Interviewer: The target is a ribonuclease H-like protein from Dothideomycetidae: VFYCTSYETCERQAKLFLNEPIVGFDLEWETFASLKKHGAKQNVSLIQIASESQIGLFHVACFKGTTPEELMPPSLRTLLESESITKTGVNVVGDANRMRTFFQIEMKGLMELSHLYRIVRYSEQSPDMVNFKLCGLAMQVKDVLRLPLKKDETRVSRWSNKLNAQQIEYAAADAYAGFHLYHALENLRIVMDPRPPRPAFYE

The starting nanobody, numbered sequentially rather than by an antibody scheme, is: QVQLQESGGGLVEAGGSLRLSCLGSGLSRPFVIMGWFRQAPGKEREFVASIWSLGGSTNYADSVKGRFTISRDNAKNTVYLQMSSLKPEDTAVYYCAGWATSVGLVWGQGTQVTVSS

Here is the predicted structure of the unmutated complex.
Amino acid sequence: VFYCTSYETCERQAKLFLNEPIVGFDLEWETFASLKKHGAKQNVSLIQIASESQIGLFHVACFKGTTPEELMPPSLRTLLESESITKTGVNVVGDANRMRTFFQIEMKGLMELSHLYRIVRYSEQSPDMVNFKLCGLAMQVKDVLRLPLKKDETRVSRWSNKLNAQQIEYAAADAYAGFHLYHALENLRIVMDPRPPRPAFYE
Amino acid sequence: QVQLQESGGGLVEAGGSLRLSCLGSGLSRPFVIMGWFRQAPGKEREFVASIWSLGGSTNYADSVKGRFTISRDNAKNTVYLQMSSLKPEDTAVYYCAGWATSVGLVWGQGTQVTVSS
Repeated sequence: VFYCTSYETCERQAKLFLNEPIVGFDLEWETFASLKKHGAKQNVSLIQIASESQIGLFHVACFKGTTPEELMPPSLRTLLESESITKTGVNVVGDANRMRTFFQIEMKGLMELSHLYRIVRYSEQSPDMVNFKLCGLAMQVKDVLRLPLKKDETRVSRWSNKLNAQQIEYAAADAYAGFHLYHALENLRIVMDPRPPRPAFYE
Repeated sequence: QVQLQESGGGLVEAGGSLRLSCLGSGLSRPFVIMGWFRQAPGKEREFVASIWSLGGSTNYADSVKGRFTISRDNAKNTVYLQMSSLKPEDTAVYYCAGWATSVGLVWGQGTQVTVSS
């Protein structure tokens, strides 16, 4: 896990993900933040990116800068905007809307885990349940990986301040679980007969 | 063949400690997540603790928080459960579990832990 609190360290670590075909993706922000009253640091405090071997925690709220340009290293922007690198998670559209609003980034390659989960679990037995509703990450992990995610109050903590060990573990786990959940679901999908198509990407 | 093998179970007095180990074999990479479950006589198997291979994130059932500590050694593909302040209600068969993309969920055979009052 690479906890990055400066523009320079985030740029260096983001480069390591640019050749990944898919990453787990998540955001954290201040629960009190409002879209009209608070800026980029409070509305997107932490960006989590996970691959098989690496987890990057890009803590833009800790950067010295204040403008979106000062808070967004070029390689991280490239990663988020790339249609050739899939970003997967739960409610990725909500996360993408925050990135658009506060960083003027048009994220591409968005794969919603909830949609993939429903296709895999329901296509054969309950096709009416293959829809666009969200399914929580913790529920999917428990159902598919059979080992539950941590239940605690860390998810509603102060994300704009320097993180403690518990916050780092929580944020890293969500992105990493999303990465492996995607592969578990995709492995289940590819052996189904008939094989359902993958869900559409968000643009 | 992918296997999990538990060790370290036994009889211990209330208030005592035990350390369980679980050795994984047959995988070239560590399990993505490993953990412990337990099953007391006449009850369903229940979650005890889990640990991720990367980032070190742990999770505990409420009944064991503060008394049990899970840890792992990825180089040895081994997970540990340090049990302290043991109570008679901790008496159960303890099962190791591991999940990996290539094989899905794998279970060990279990090890008995008995806590006498």

Designer: Every structure and effect here comes from comparing computed predictions, not from measurement.

Interviewer: Characterise the effect of the nanobody mutations Leu54→Tyr/Ser57→Gly on binding.

Designer: Predicted binding suffers. In CDR2, Tyr54 keeps leucine's contacts with the target's Ile55 and Tyr176 but loses Ser53, while Gly57 all but lets go of the target's Glu169. The binder's Asn59 also loses a hydrogen bond to the target's Leu149 backbone. Either mutation could be responsible.

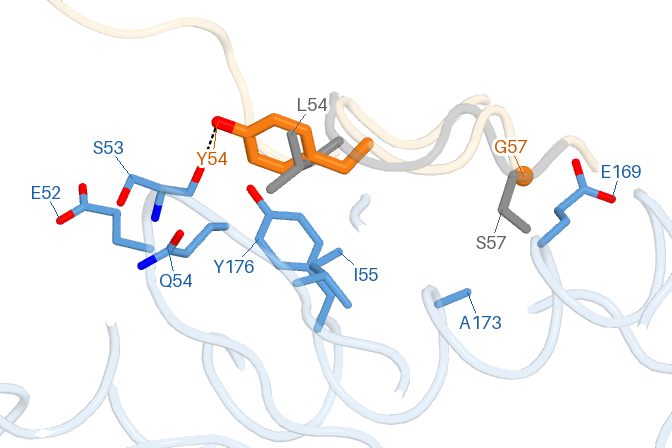
Leu54→Tyr/Ser57→Gly near the target's Ser53, Ile55, Glu169 and Tyr176, with old side chains gray, new ones orange and target residues blue. Here and below, any dashes link polar atoms that lie close in one sampled model; a bond that most other predictions lack is treated as absent in the text.

Interviewer: What does Arg29→His do to affinity?

Designer: Nothing meaningful is predicted. Arg29, in CDR1, forms a salt bridge with the target's Glu52, whereas histidine finds no lasting partner. The bridge apparently contributes little, and the starting design remains the incumbent.

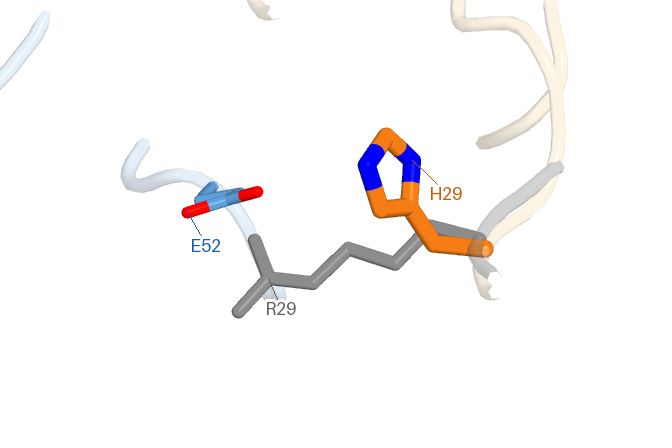
Arg29→His beside the target's Glu52.

Interviewer: How does Arg29→Tyr/Ser50→Met fare against the incumbent?

Designer: It fares worse in the prediction, with no reliable placement on the target. Since the Arg29 salt bridge seems dispensable, I suspect methionine crowds the spot where CDR2's small Ser50 meets the target's Leu147, but neither mutation is isolated.

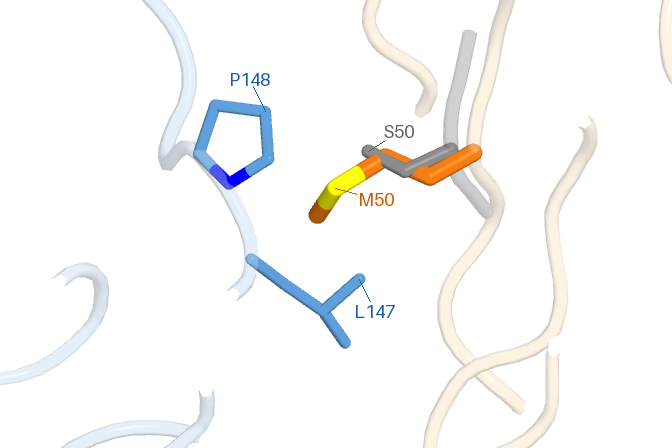
Ser50→Met near the target's Leu147 and Pro148.

Interviewer: How does Leu54→Ile/Trp99→Tyr compare in affinity?

Designer: It is predicted to fall short, and its docking is uncertain. Isoleucine changes the branching at position 54, while tyrosine puts a smaller, hydroxyl-bearing ring where CDR3's Trp99 lies against the target's Leu145, His180 and Ala184. Either could disturb a close hydrophobic fit.

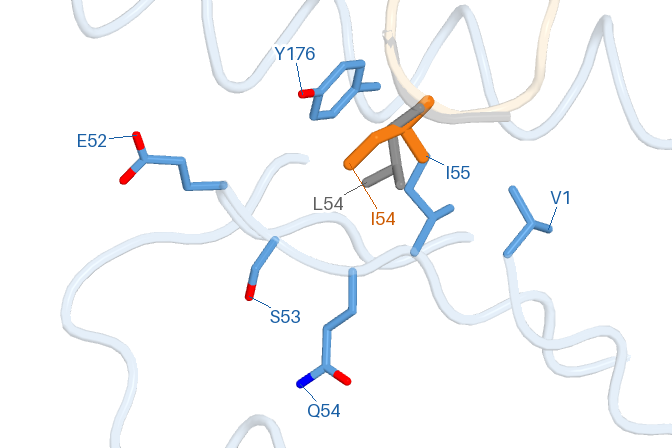
Leu54→Ile near the target's Ser53, Ile55 and Tyr176.

Interviewer: Would Asn59→Tyr beat the incumbent?

Designer: Probably not; they come out even. CDR2's Asn59 hydrogen-bonds to the backbone of the target's Pro148 and Leu149. Tyrosine gives up those bonds and rests against Pro148 and Lys150 on that loop, so nonpolar contact may be a fair substitute.

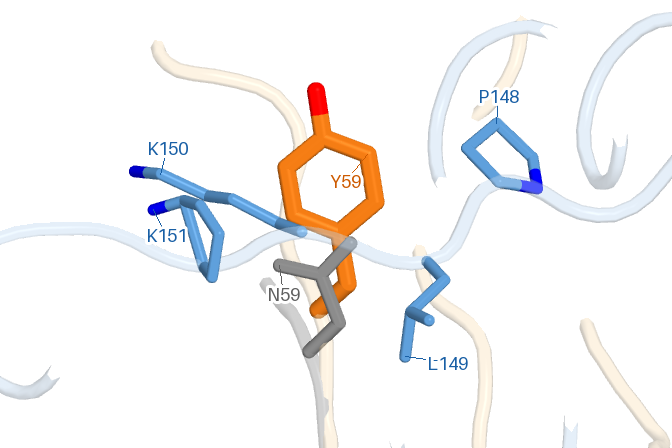
Asn59→Tyr beside the target's Pro148, Leu149 and Lys150.

Interviewer: Does Leu105→Asn sacrifice binding strength?

Designer: No, predicted strength is preserved. This CDR3 position still touches the target's Arg146 and adds a hydrogen bond to its Leu145 backbone, while the binder's Ser57 slips off Glu169. With no net gain, leucine stays.

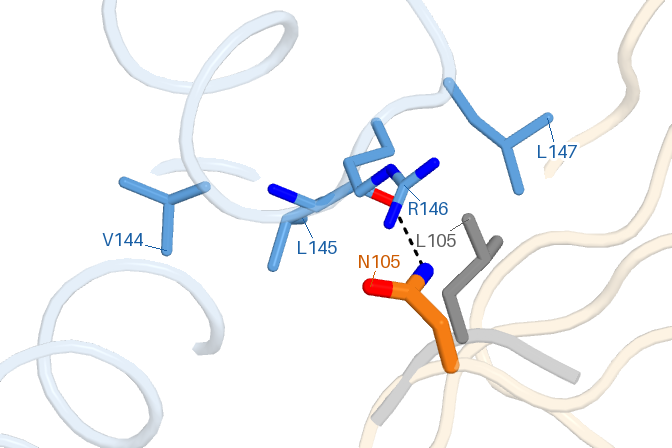
Leu105→Asn near the target's Leu145, Arg146 and Leu147.

Interviewer: What is the effect of Ile33→Leu/Leu54→Asp?

Designer: Modelled binding suffers badly, and no convincing complex emerges. Aspartate brings a negative charge to a largely hydrophobic patch near the target's Glu52, which is plausibly costly. But CDR1's Ile33 touches the target's Leu147, and reshaping it may also hurt.

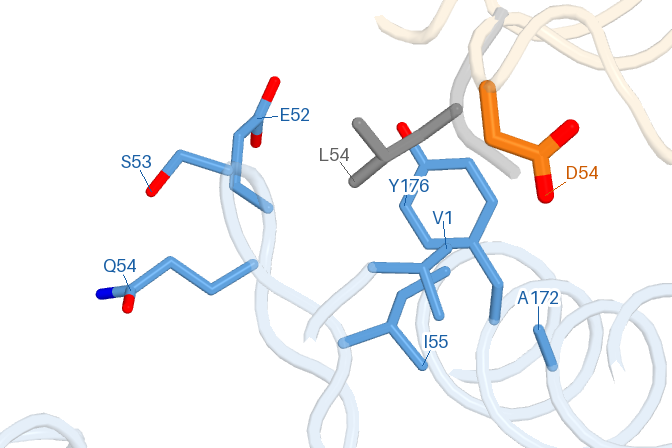
Leu54→Asp, overlaid on the earlier design's pose, near the target's Glu52, Ile55 and Tyr176.

Interviewer: What does Ala100→Ser do to affinity?

Designer: Predicted affinity holds steady. Neither side chain at this CDR3 position makes sustained contact with the target, so the added hydroxyl has little to offer. Alanine stays.

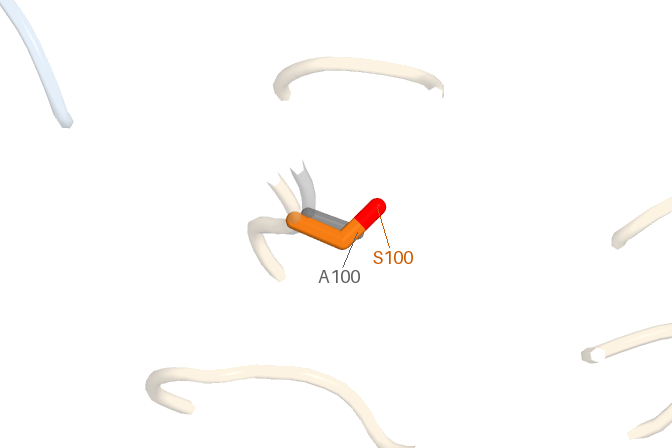
Ala100→Ser, with no target residue close enough to draw.

Interviewer: How does Ile33→Thr/Asn59→Ile fare?

Designer: It fares far better in the prediction and becomes the incumbent. Thr33 still touches the target's Leu147, and Ile59 trades asparagine's hydrogen bonds for nonpolar contact along Pro148, Leu149 and Lys150. Elsewhere in the binder, Trp52 gains a hydrogen bond to the Pro148 backbone, Ser50 reaches that proline, and Leu105 reaches Leu147. The whole target loop seems better seated, though I cannot divide the credit between the mutations.

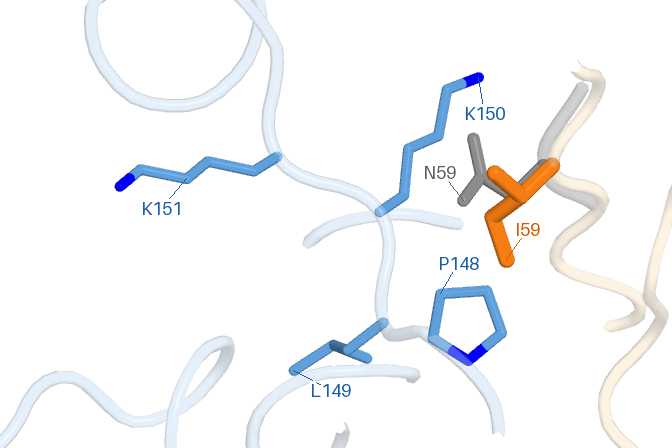
Asn59→Ile beside the target's Pro148, Leu149 and Lys150.

Interviewer: How does Trp99→Met compare with this incumbent?

Designer: It falls far short in predicted affinity, with no dependable binding arrangement. Methionine is hydrophobic but slender and flexible, so it probably cannot replace a broad, rigid ring against the target's Leu145, His180 and Ala184.

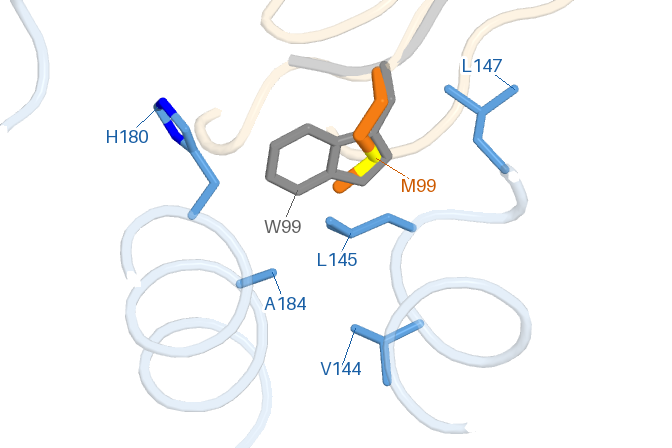
Trp99→Met near the target's Leu145, His180 and Ala184.

Interviewer: Would Gly55→Ala beat the incumbent?

Designer: Most likely, yes, and it is carried forward. The binder's Gly55, in CDR2, only grazes the target's Val1, Ile55 and Glu169. Alanine's methyl group settles against Ala172 and Ala173 on a target helix, apparently filling a small hydrophobic gap.

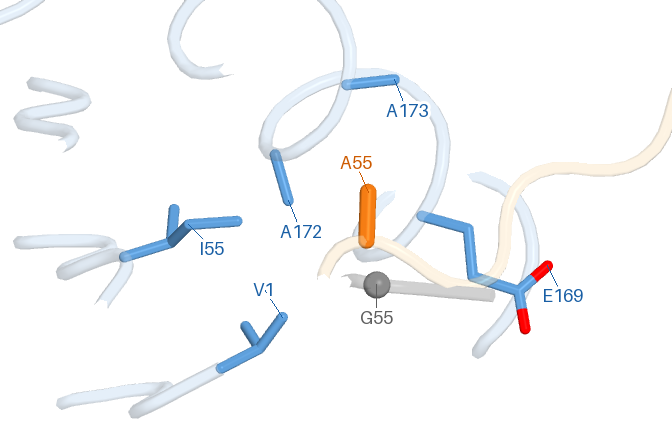
Gly55→Ala beside the target's Ala172 and Ala173.

Interviewer: Does Leu54→Phe/Thr101→Ser sacrifice strength?

Designer: Yes, predicted strength drops. Phe54 gains the target's Ala172 and Ala173 but loses Ser53. In CDR3, Thr101's hydrogen bond to the target's His180 gives way to a backbone hydrogen bond with Asn187. The binder's Val32 and Trp52 also lose touch with the target's Tyr176 and Leu145, respectively, suggesting that one or both mutations shift the surrounding fit.

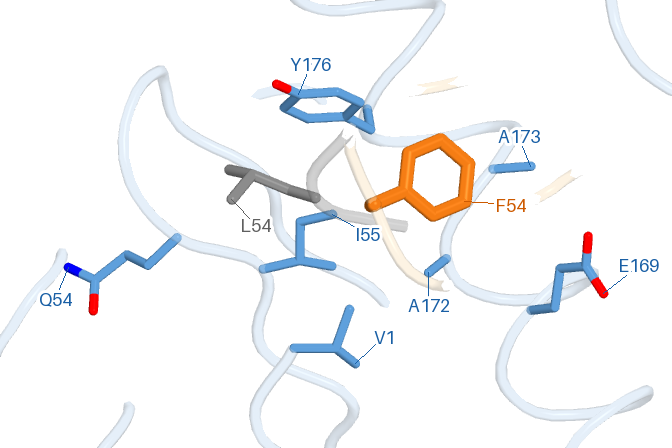
Leu54→Phe near the target's Ile55, Ala172, Ala173 and Tyr176.

Interviewer: Characterise the effect of Ile59→Leu/Leu105→Thr.

Designer: Computed binding suffers heavily. Leu59 still lies along the target's loop, while Thr105 hydrogen-bonds to the target's Leu145 backbone but abandons Leu147. The binder's Trp52 loses its hydrogen bond to Pro148. Ser50 picks up a bond to that backbone and the binder's Asp62 forms a salt bridge with the target's Lys151, yet these polar gains evidently do not compensate.

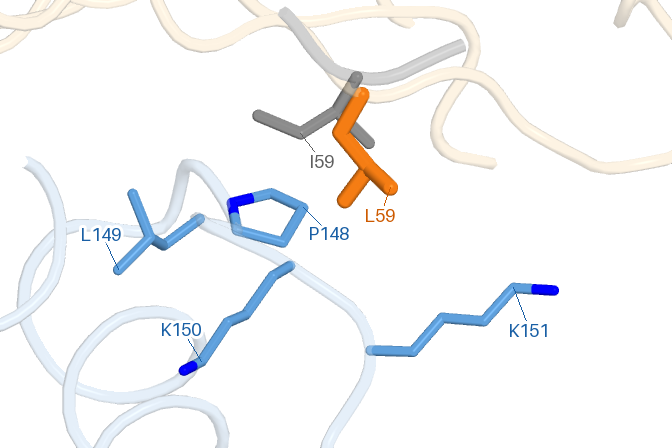
Ile59→Leu near the target's Pro148, Leu149, Lys150 and Lys151.

Interviewer: What does Leu54→Gln do to affinity?

Designer: It lowers predicted affinity. Glutamine hydrogen-bonds to the backbone of the target's Glu52 and Ser53 and keeps Tyr176, but loses Ile55. I infer that leucine's hydrophobic fit is worth more here than those bonds.

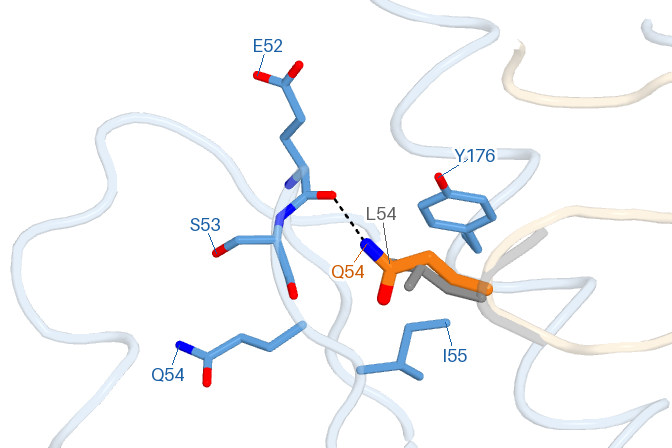
Leu54→Gln near the target's Glu52, Ser53, Ile55 and Tyr176.

Interviewer: How does Ile59→Leu fare on its own?

Designer: It fares worse in the model. Both isomers touch the target's Pro148 and Lys150, so the contacts do not explain why. The loss is smaller than when it was paired with Leu105→Thr, suggesting that threonine added a cost of its own.

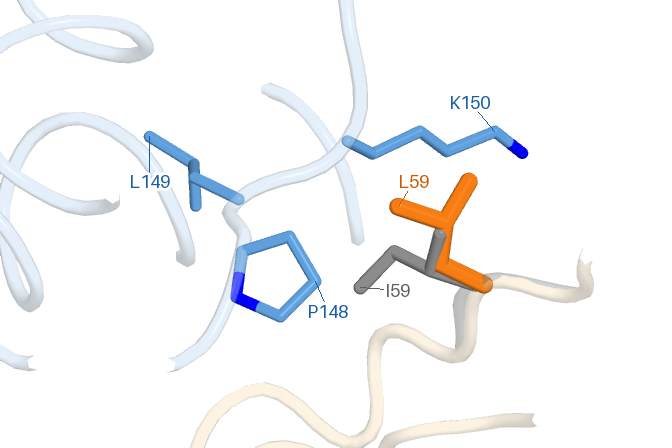
Ile59→Leu beside the target's Pro148, Leu149 and Lys150.

Interviewer: How does Ser57→Lys/Trp99→Phe compare?

Designer: It is predicted to outperform the incumbent, and replaces it. Where serine touched the target's Glu169, Lys57 extends along the helix to Tyr170 and Ala173 as well. Its charge may suit the glutamate, although no salt bridge appears. Phe99 keeps a ring against the target's Leu145 and Ala184 while giving up His180, and the binder's Thr101 gains contact with the target's His183. Either mutation could supply the improvement.

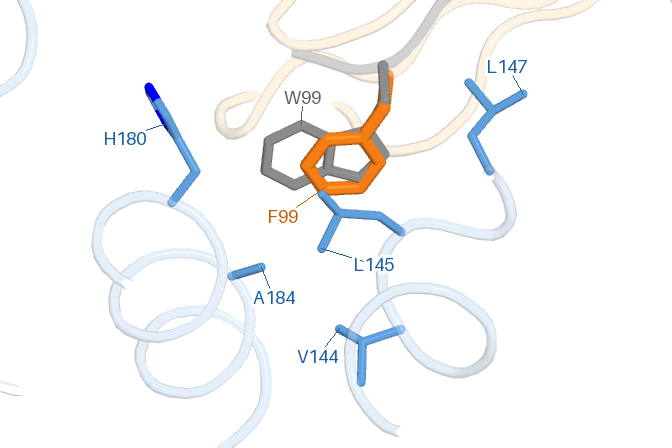
Trp99→Phe near the target's Leu145, His180 and Ala184.

Interviewer: Would Phe99→Ile beat that variant?

Designer: Probably not; it falls far short in the prediction and has no trustworthy placement. Like methionine, isoleucine is hydrophobic without being aromatic, which suggests that the target's Leu145 and Ala184 need a flat ring against them.

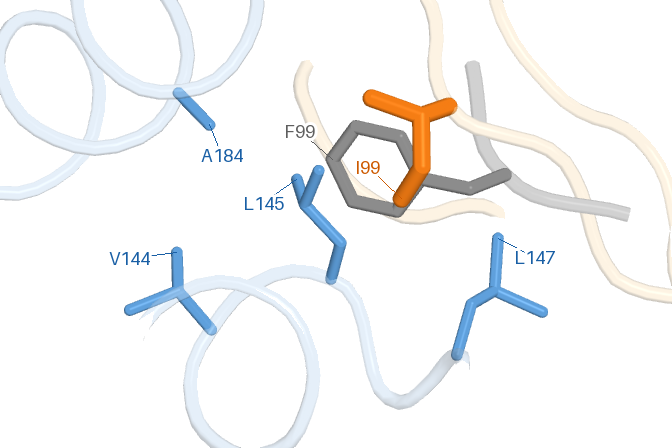
Phe99→Ile near the target's Leu145 and Ala184.

Interviewer: Which design is best overall?

Designer: The one carrying Ile33→Thr/Gly55→Ala/Ser57→Lys/Asn59→Ile/Trp99→Phe, with a confidently modelled interface and far better predicted binding than the start: QVQLQESGGGLVEAGGSLRLSCLGSGLSRPFVTMGWFRQAPGKEREFVASIWSLAGKTIYADSVKGRFTISRDNAKNTVYLQMSSLKPEDTAVYYCAGFATSVGLVWGQGTQVTVSS

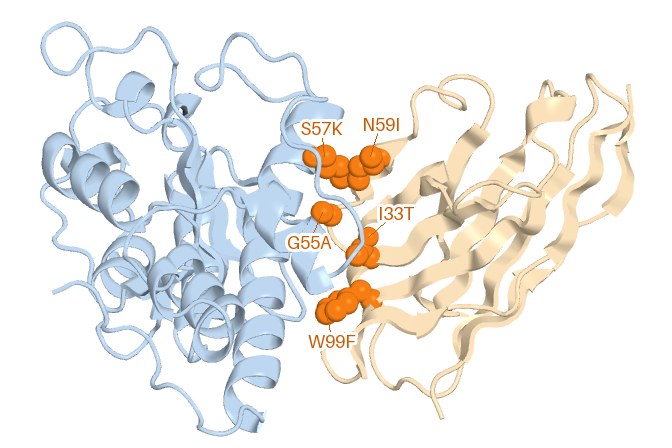
The whole final complex, with the target pale blue, the binder pale orange and side chains that differ from the start as orange spheres.

Interviewer: What does this target want from a binder?

Designer: The predictions favor close, mostly hydrophobic contact with the target's stretch from Leu145 to Lys150 and its helix from Glu169 to Asn187. On the first, the binder's Thr33, Leu105 and framework Phe37 surround Leu147, while Ile59 and framework Phe47 meet Pro148. Trp52 spans both regions and hydrogen-bonds to the Pro148 backbone, though it was never varied.

Along the helix, they favor leucine at binder position 54, a small alanine at 55, and lysine at 57 together with phenylalanine at 99. Tryptophan also serves at 99, whereas positions 29 and 100 tolerate some change.

They argue against non-aromatic side chains at 99, leucine in place of Ile59, and trading hydrophobic contact for polar bonds at 54 or, once it reaches Leu147, probably at 105.